# Swapping residues in an antibody against a glutaredoxin-like protein

The target is a glutaredoxin-like protein, or possibly one domain of it: MRQPNVTVYGSAACPDTQRARDFLDAQSVAYEYKDVDESPELNPYLADLNHGTRVIPTIRLNNMILINPSEQELSRELKSVTSLIDNQGGS

The starting binder is an antibody Fv: VH: QVQLLESGAVLARPGTSVKISCKASGFSITDYYMHWVKQRPGQGLEWIGGNHAGQGKTMYDPKFQGRVTITADTSTSTVFMELSSLRSEDTAVYYCARVSDLGMEYWGQGTLVTVSS VL: DIQMTQSPSSLSASVGDRVTITCKASQDILIMLSWYQQKPEKAPKSLIYYTDILEDGVPSRFSGSGSGTDYTLTISSLQPEDFATYYCLQRYSLPLTFGGGTKVEIK

Backbone model:
Amino acid sequence: MRQPNVTVYGSAACPDTQRARDFLDAQSVAYEYKDVDESPELNPYLADLNHGTRVIPTIRLNNMILINPSEQELSRELKSVTSLIDNQGGS
Amino acid sequence: QVQLLESGAVLARPGTSVKISCKASGFSITDYYMHWVKQRPGQGLEWIGGNHAGQGKTMYDPKFQGRVTITADTSTSTVFMELSSLRSEDTAVYYCARVSDLGMEYWGQGTLVTVSS
Amino acid sequence: DIQMTQSPSSLSASVGDRVTITCKASQDILIMLSWYQQKPEKAPKSLIYYTDILEDGVPSRFSGSGSGTDYTLTISSLQPEDFATYYCLQRYSLPLTFGGGTKVEIK
């Protein structure tokens, strides 16, 4: 599989969540979307990922957790992860 | 083997519609974005829009929104692009492409649509 | 919409020459730039993604660089099979937009 494994935790009412989703959509990056308003049990999990403070969006990119990342941070991390996939997954 | 096979050339009259297909093999169209790209004779490439069938997402360049409909039939592994109210400037080759964060890695062979009175 | 200004629109060069093609974006595209090669009567072929990562099977004479608004494709030693038209594509925001293309002709 030549695609990163991405999960976006957020809310439909969160502008930062929408901005992250729009950015990923432009990159043609497929992701699972998990909405904290539909699944409130996610809030303790997300808080645990960020020293007790729940933040959305939180993005899991393979094994990395990004807490409300900027587009610059997302860009850099997507490139980094994809470079590693190409080095290992090319056959 | 990843392959994208597009439907055959079309000769159409202005004001009518055309629906072209892109049959995918070697992968599931529910796993990837599928985009459409236009190229007028002797001209450059122009992005039309795309669809992710697995996630139910469709996106269009606003220049084509209202005249273009992109759909997918996962049971036949086929993506479609329908262009309505055809004009002479719609004469072009239309490519489908499989897309990921790596870009448009695999392309169909192109479908020539000719619009003439 | 983000405009991609590609230059030159065409060029002629000899086998072995170093060729440089540029794309300038109307705003920062955060390295989200791809390069495509298209030969006559063929579909485009992906060369480079994320500014400087080569697709599998692309010869190492191709390289990409850039950041912000300014991006470059370089062919270090032009070969006869490299005669083609080259396009950049920004993938930072929708709608996706291509540069106008650069036709490379071998003398």

The site spans the target's N-terminal loop (R2 to P4), a helix and the loop after it (F23 to Y31), and a later helix (E71 to T82). Binder residues are marked VH or VL and numbered sequentially along each chain, while unmarked residues belong to the target. All structures and binding effects here are computed, not measured.

Each mutant is compared with the template, the best design so far.

## 1. VL R91I

Problem: VL R91, in CDR-L3, hydrogen bonds to Q27 through its own backbone and also bonds to the backbone of Q27. Is VL R91I likely to strengthen binding?

Solution: No, it is probably neutral, and the template stays. Isoleucine keeps the bond made by its own backbone but loses the other. Elsewhere, VL L96 reaches A26 and VH D101 loses its bond to T82. The arginine side chain appears dispensable.

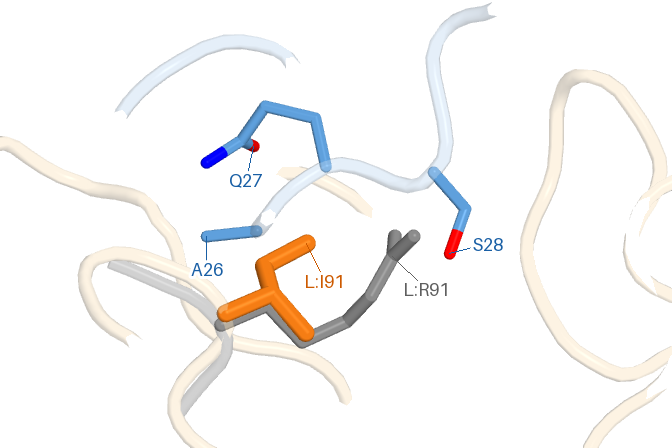
VL R91I beside A26, Q27 and S28, with the old side chain gray, the new one orange and target residues blue. The close-ups each come from a single predicted structure, whose polar contacts are dashed; the description keeps to bonds found in a majority of the models.

## 2. VL D52F

Problem: VL D52, in CDR-L2, forms a salt bridge with K79. Does predicted binding get better or worse with VL D52F?

Solution: Worse, most likely, so aspartate stays. Phenylalanine only grazes K79, apparently giving up a charge pair for almost no packing in return.

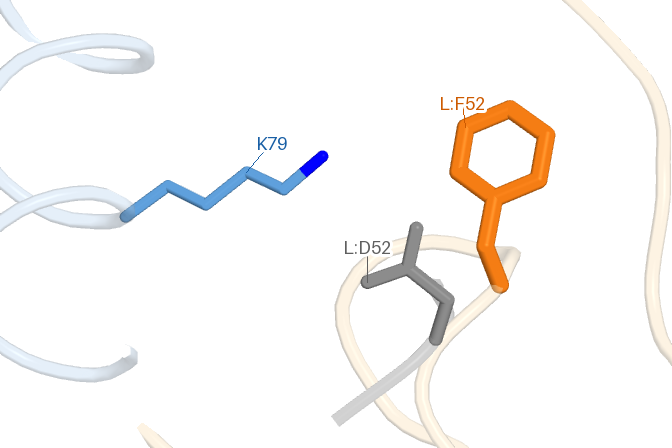
VL D52F beside target K79.

## 3. VL L94N

Problem: VL L94, in CDR-L3, rests against A26. What affinity change is expected from VL L94N?

Solution: None to speak of, and the swap is dropped. Asparagine also rests against A26, while VL Y50 gains a backbone hydrogen bond to K79. This small contact does not seem to need a hydrophobic partner.

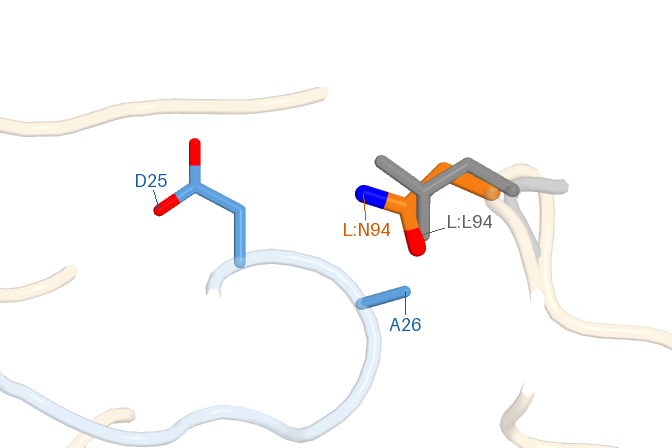
VL L94N near target D25 and A26.

## 4. VH Y33R

Problem: VH Y33, in CDR-H1, lies against S28. Would you expect VH Y33R to loosen the binder's hold?

Solution: Yes, the predicted hold loosens, so tyrosine stays. Arginine still touches S28 and adds packing, a salt bridge and a bond to the backbone at D25. Those contacts don't explain the loss. One possibility is crowding of positive charge, since VH K57 already pairs with D25.

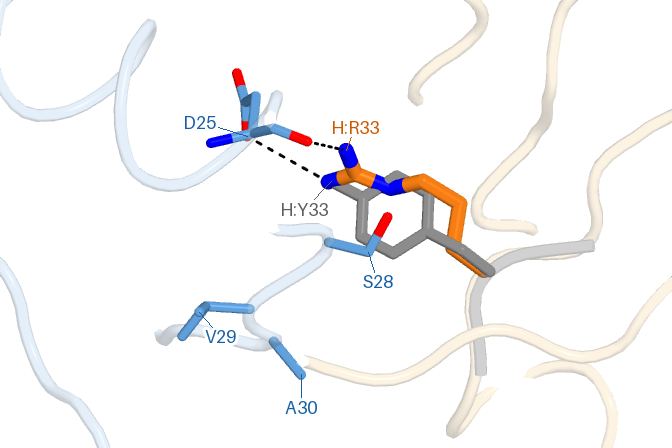
VH Y33R with target D25, S28, V29 and A30.

## 5. VL Y50L

Problem: VL Y50, in CDR-L2, covers L78, K79 and T82. Which is predicted to bind more tightly, VL Y50L or the template?

Solution: The template, which is kept. Leucine holds on to K79 and T82 but loses L78. The broad aromatic ring probably spans this helix face better than a smaller, branched side chain.

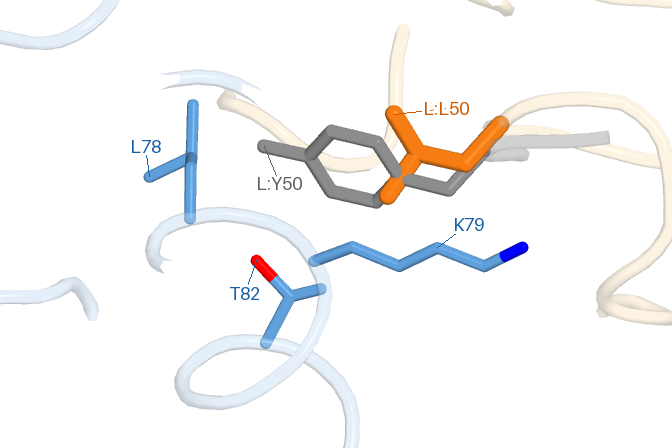
VL Y50L with target L78, K79 and T82.

## 6. VH Y33R and VH D101G

Problem: VH Y33 touches S28, while VH D101, in CDR-H3, sits against P4 and hydrogen bonds to T82. Is a mutant with both VH Y33R and VH D101G predicted to lose affinity?

Solution: Yes, a great deal, and neither swap is kept. Arginine makes the same contacts as in mutant 4. Glycine loses P4 and T82, merely brushing Q27, S28 and V29. The drop is larger than with VH Y33R alone, suggesting an added cost from leaving this space empty or making the loop more flexible.

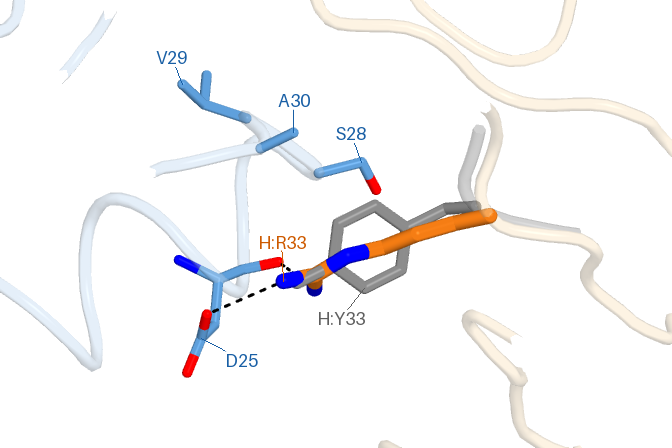
The VH Y33R swap of this mutant, with target D25, S28, V29 and A30.

## 7. VH D101L

Problem: VH D101 puts a negative charge beside P4 and bonds to T82. Is VH D101L likely to strengthen binding?

Solution: Yes, likely, and this mutant becomes the template. Leucine gives up the hydrogen bond but nestles against P4, V29 and T82, while VL Y50 gains a bond to Q27. The surroundings are largely nonpolar, so an uncharged side chain probably fills them without the cost of stripping water from a carboxylate.

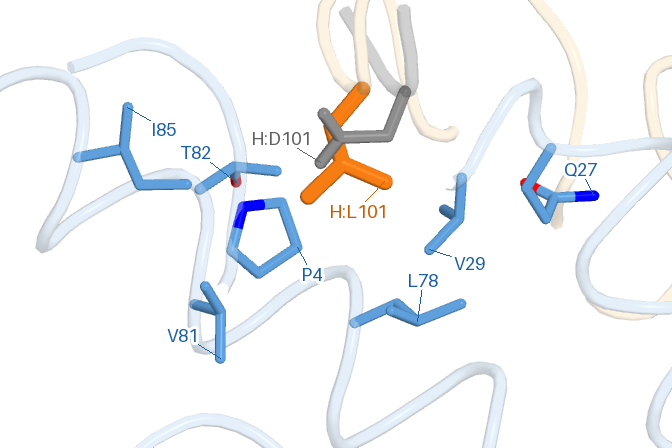
VH D101L among target P4, Q27, V29, L78, V81, T82 and I85.

## 8. VL S93I

Problem: VL S93, in CDR-L3, only skims A26. Does VL S93I make predicted binding better or worse?

Solution: Most likely neither, so serine stays. Isoleucine makes just as little contact with A26, and its extra bulk seems to find nothing to press against.

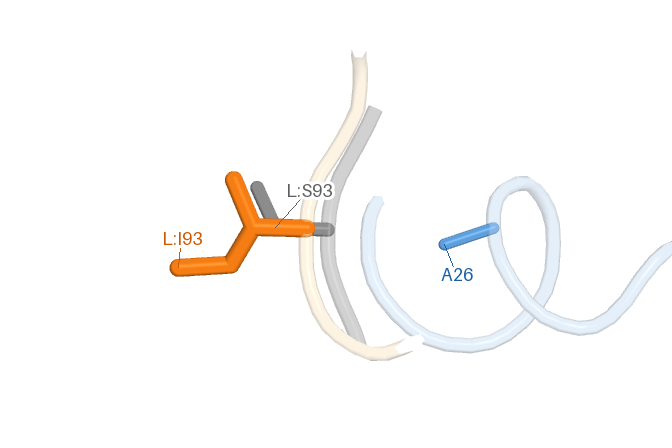
VL S93I near target A26.

## 9. VL R91K

Problem: VL R91 still makes its hydrogen bonds with Q27. What is the expected affinity change for VL R91K?

Solution: Essentially none, and arginine stays. Lysine preserves those bonds and leans against Q27, while VL Y50 loses its bond to that residue. Arginine, lysine and isoleucine all share the bond from their own backbone, which may be why this position is so tolerant.

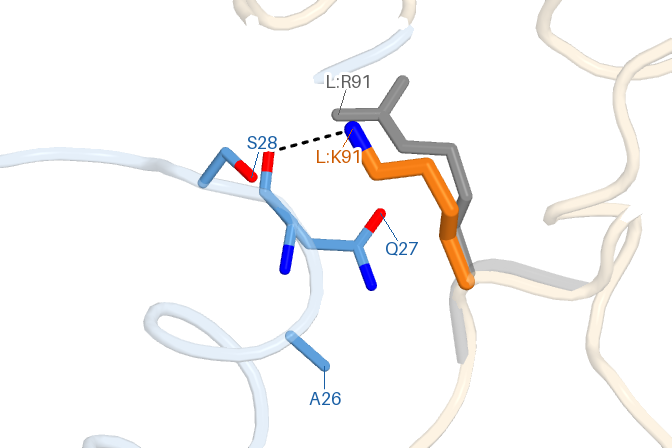
VL R91K beside target A26, Q27 and S28.

## 10. VH Y32S

Problem: In the template, VH Y32 of CDR-H1 lies against R2 and Q3. Would you expect VH Y32S to loosen the hold on the target?

Solution: Yes, the modelled hold is looser, so tyrosine is retained. Serine makes no lasting contact with the target. It is probably too short to support the N-terminal loop as the ring does.

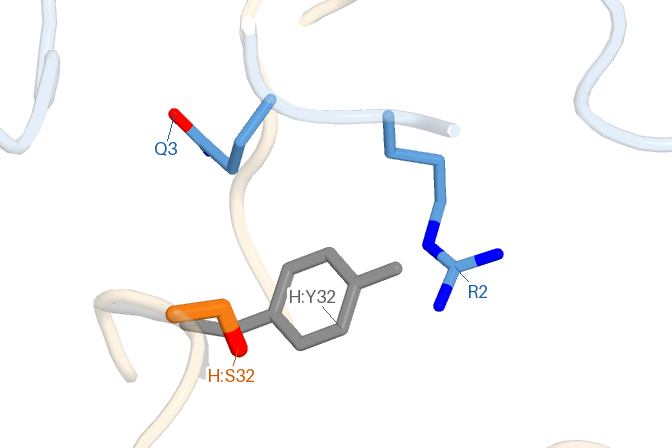
VH Y32S with target R2 and Q3.

## 11. VL Y92A

Problem: VL Y92, in CDR-L3, contacts F23 and E71 and hydrogen bonds to E71. Which is expected to bind more tightly, VL Y92A or the template?

Solution: Neither; the predictions look equivalent, and the template stays. Alanine loses E71 and only grazes F23, A26 and Q27. The contacts don't explain why removing the ring costs so little.

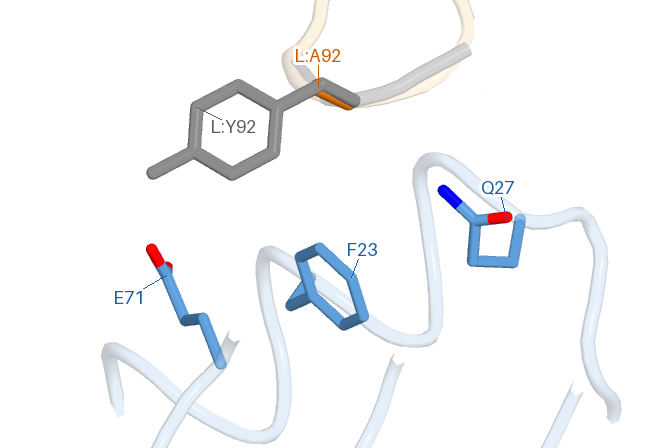
VL Y92A with target F23, Q27 and E71.

## 12. VH L101T

Problem: VH L101, carried forward from mutant 7, touches P4, V29 and T82. Does VH L101T lose predicted affinity?

Solution: No, predicted affinity is preserved, though leucine stays. Threonine loses V29 but keeps P4 and T82, and hydrogen bonds to the latter. Elsewhere, VH K57 settles against D25, VH L102 reaches D86, and VL Y50 loses its bond to Q27. Taken with aspartate and glycine, this suggests that the position needs some bulk and no negative charge, but accepts a hydroxyl.

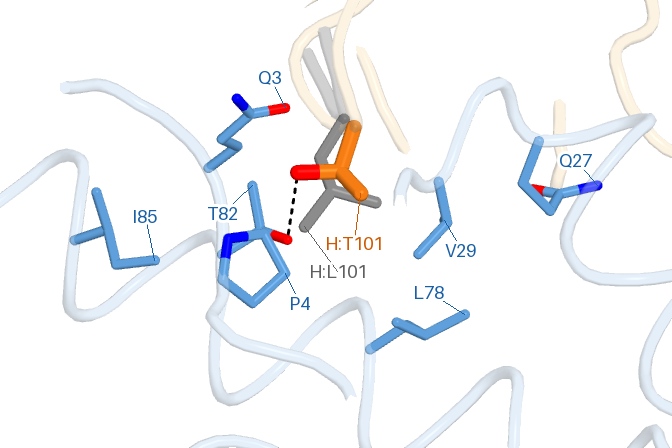
VH L101T among target Q3, P4, Q27, V29, L78, T82 and I85.

## 13. VL L96W

Problem: VL L96, in CDR-L3, scarcely reaches A26. Is VL L96W likely to strengthen binding?

Solution: Yes, likely, making this the new template. Tryptophan lies against Q27 and S28 and hydrogen bonds to the backbone of A26. Its large ring probably fills a gap at the end of the helix, where its NH can meet a carbonyl.

Other contacts shift too. VH S100 and VH L102 pick up packing with R2, and the VL Y92 backbone bonds to Q27. Meanwhile VH V99 loses S28, VH L101 loses V29, and VL Y50 loses its bond to Q27.

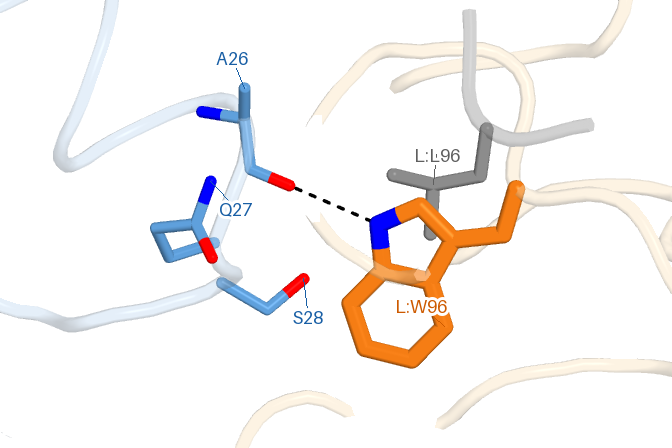
VL L96W with target A26, Q27 and S28.

## 14. VL I53D

Problem: VL I53, in CDR-L2, leans on K79. Does predicted binding get better or worse with VL I53D?

Solution: Most likely neither, and the template is unchanged. Aspartate forms a salt bridge with K79, while VH L101 loses a contact with L78. Since VL D52 already pairs with this lysine, another acid may only make up for the lost packing.

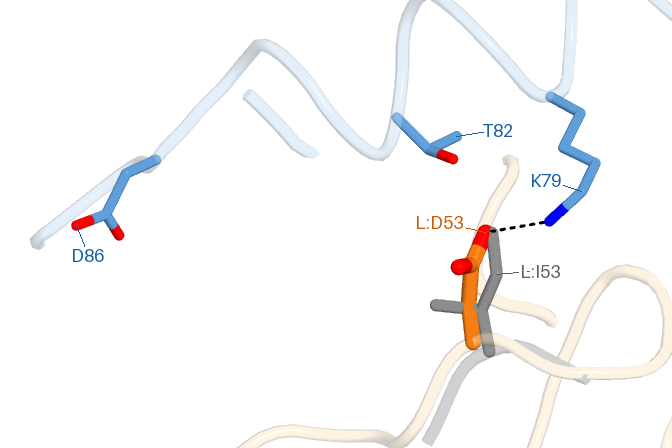
VL I53D near target K79, T82 and D86.

## 15. VL M32N and VL I53D

Problem: VL M32, in CDR-L1, touches F23, Q27 and S75, and VL I53 rests on K79. What affinity change is expected from VL M32N together with VL I53D?

Solution: An increase, and both swaps are kept. Asparagine trades methionine's packing for a hydrogen bond to S75, and aspartate again pairs with K79. VH Y33 gains contact with V29, VH K57 with D25, and VH L101 with R2.

VL I53D alone looks neutral on the same template, which points to VL M32N, perhaps because a compact amide suits the polar S75. That swap is never tried alone, however, so the gain may need both.

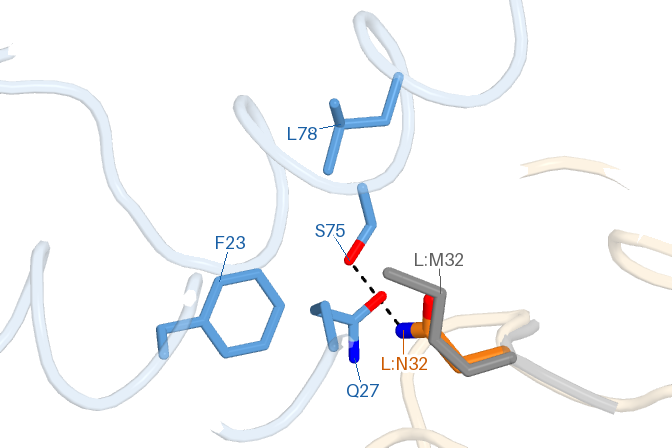
The VL M32N swap of this mutant, with target F23, Q27, S75 and L78.

## The final design

The best design is mutant 15, which carries VH D101L, VL L96W, VL M32N and VL I53D: VH: QVQLLESGAVLARPGTSVKISCKASGFSITDYYMHWVKQRPGQGLEWIGGNHAGQGKTMYDPKFQGRVTITADTSTSTVFMELSSLRSEDTAVYYCARVSLLGMEYWGQGTLVTVSS VL: DIQMTQSPSSLSASVGDRVTITCKASQDILINLSWYQQKPEKAPKSLIYYTDDLEDGVPSRFSGSGSGTDYTLTISSLQPEDFATYYCLQRYSLPWTFGGGTKVEIK

It is predicted to bind far better than the starting design, and its interface is modelled with confidence.

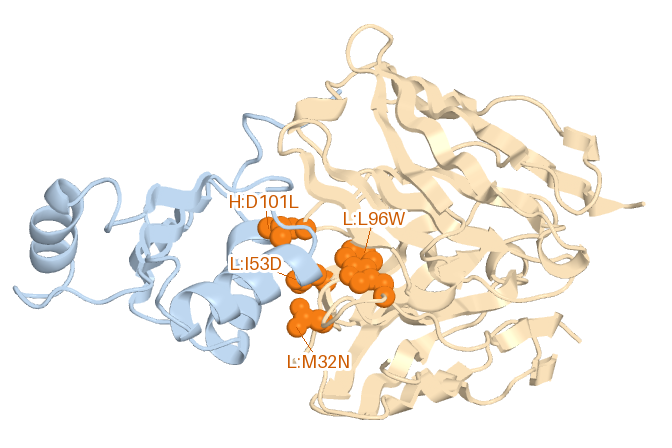
The whole final complex, with the target pale blue, the binder pale orange and side chains that differ from the start as orange spheres.

## What this target wants

The predictions favor an uncharged side chain, leucine or threonine, at VH 101 between P4 and T82, and tryptophan at VL 96 against A26 to S28. They favor keeping tyrosines at VH 32 by the N-terminal loop, VH 33 by S28, and VL 50 across L78, K79 and T82. K79 appears to want an acid at VL 52. Asparagine at VL 32, bonded to S75, is favored at least in the company of aspartate at VL 53.

VL 91 to 94 tolerate the swaps tried, with no predicted gain. The predictions argue against shrinking the tyrosines at VH 32 and VL 50, replacing the VL 52 acid with phenylalanine, and putting arginine at VH 33, especially together with glycine at VH 101.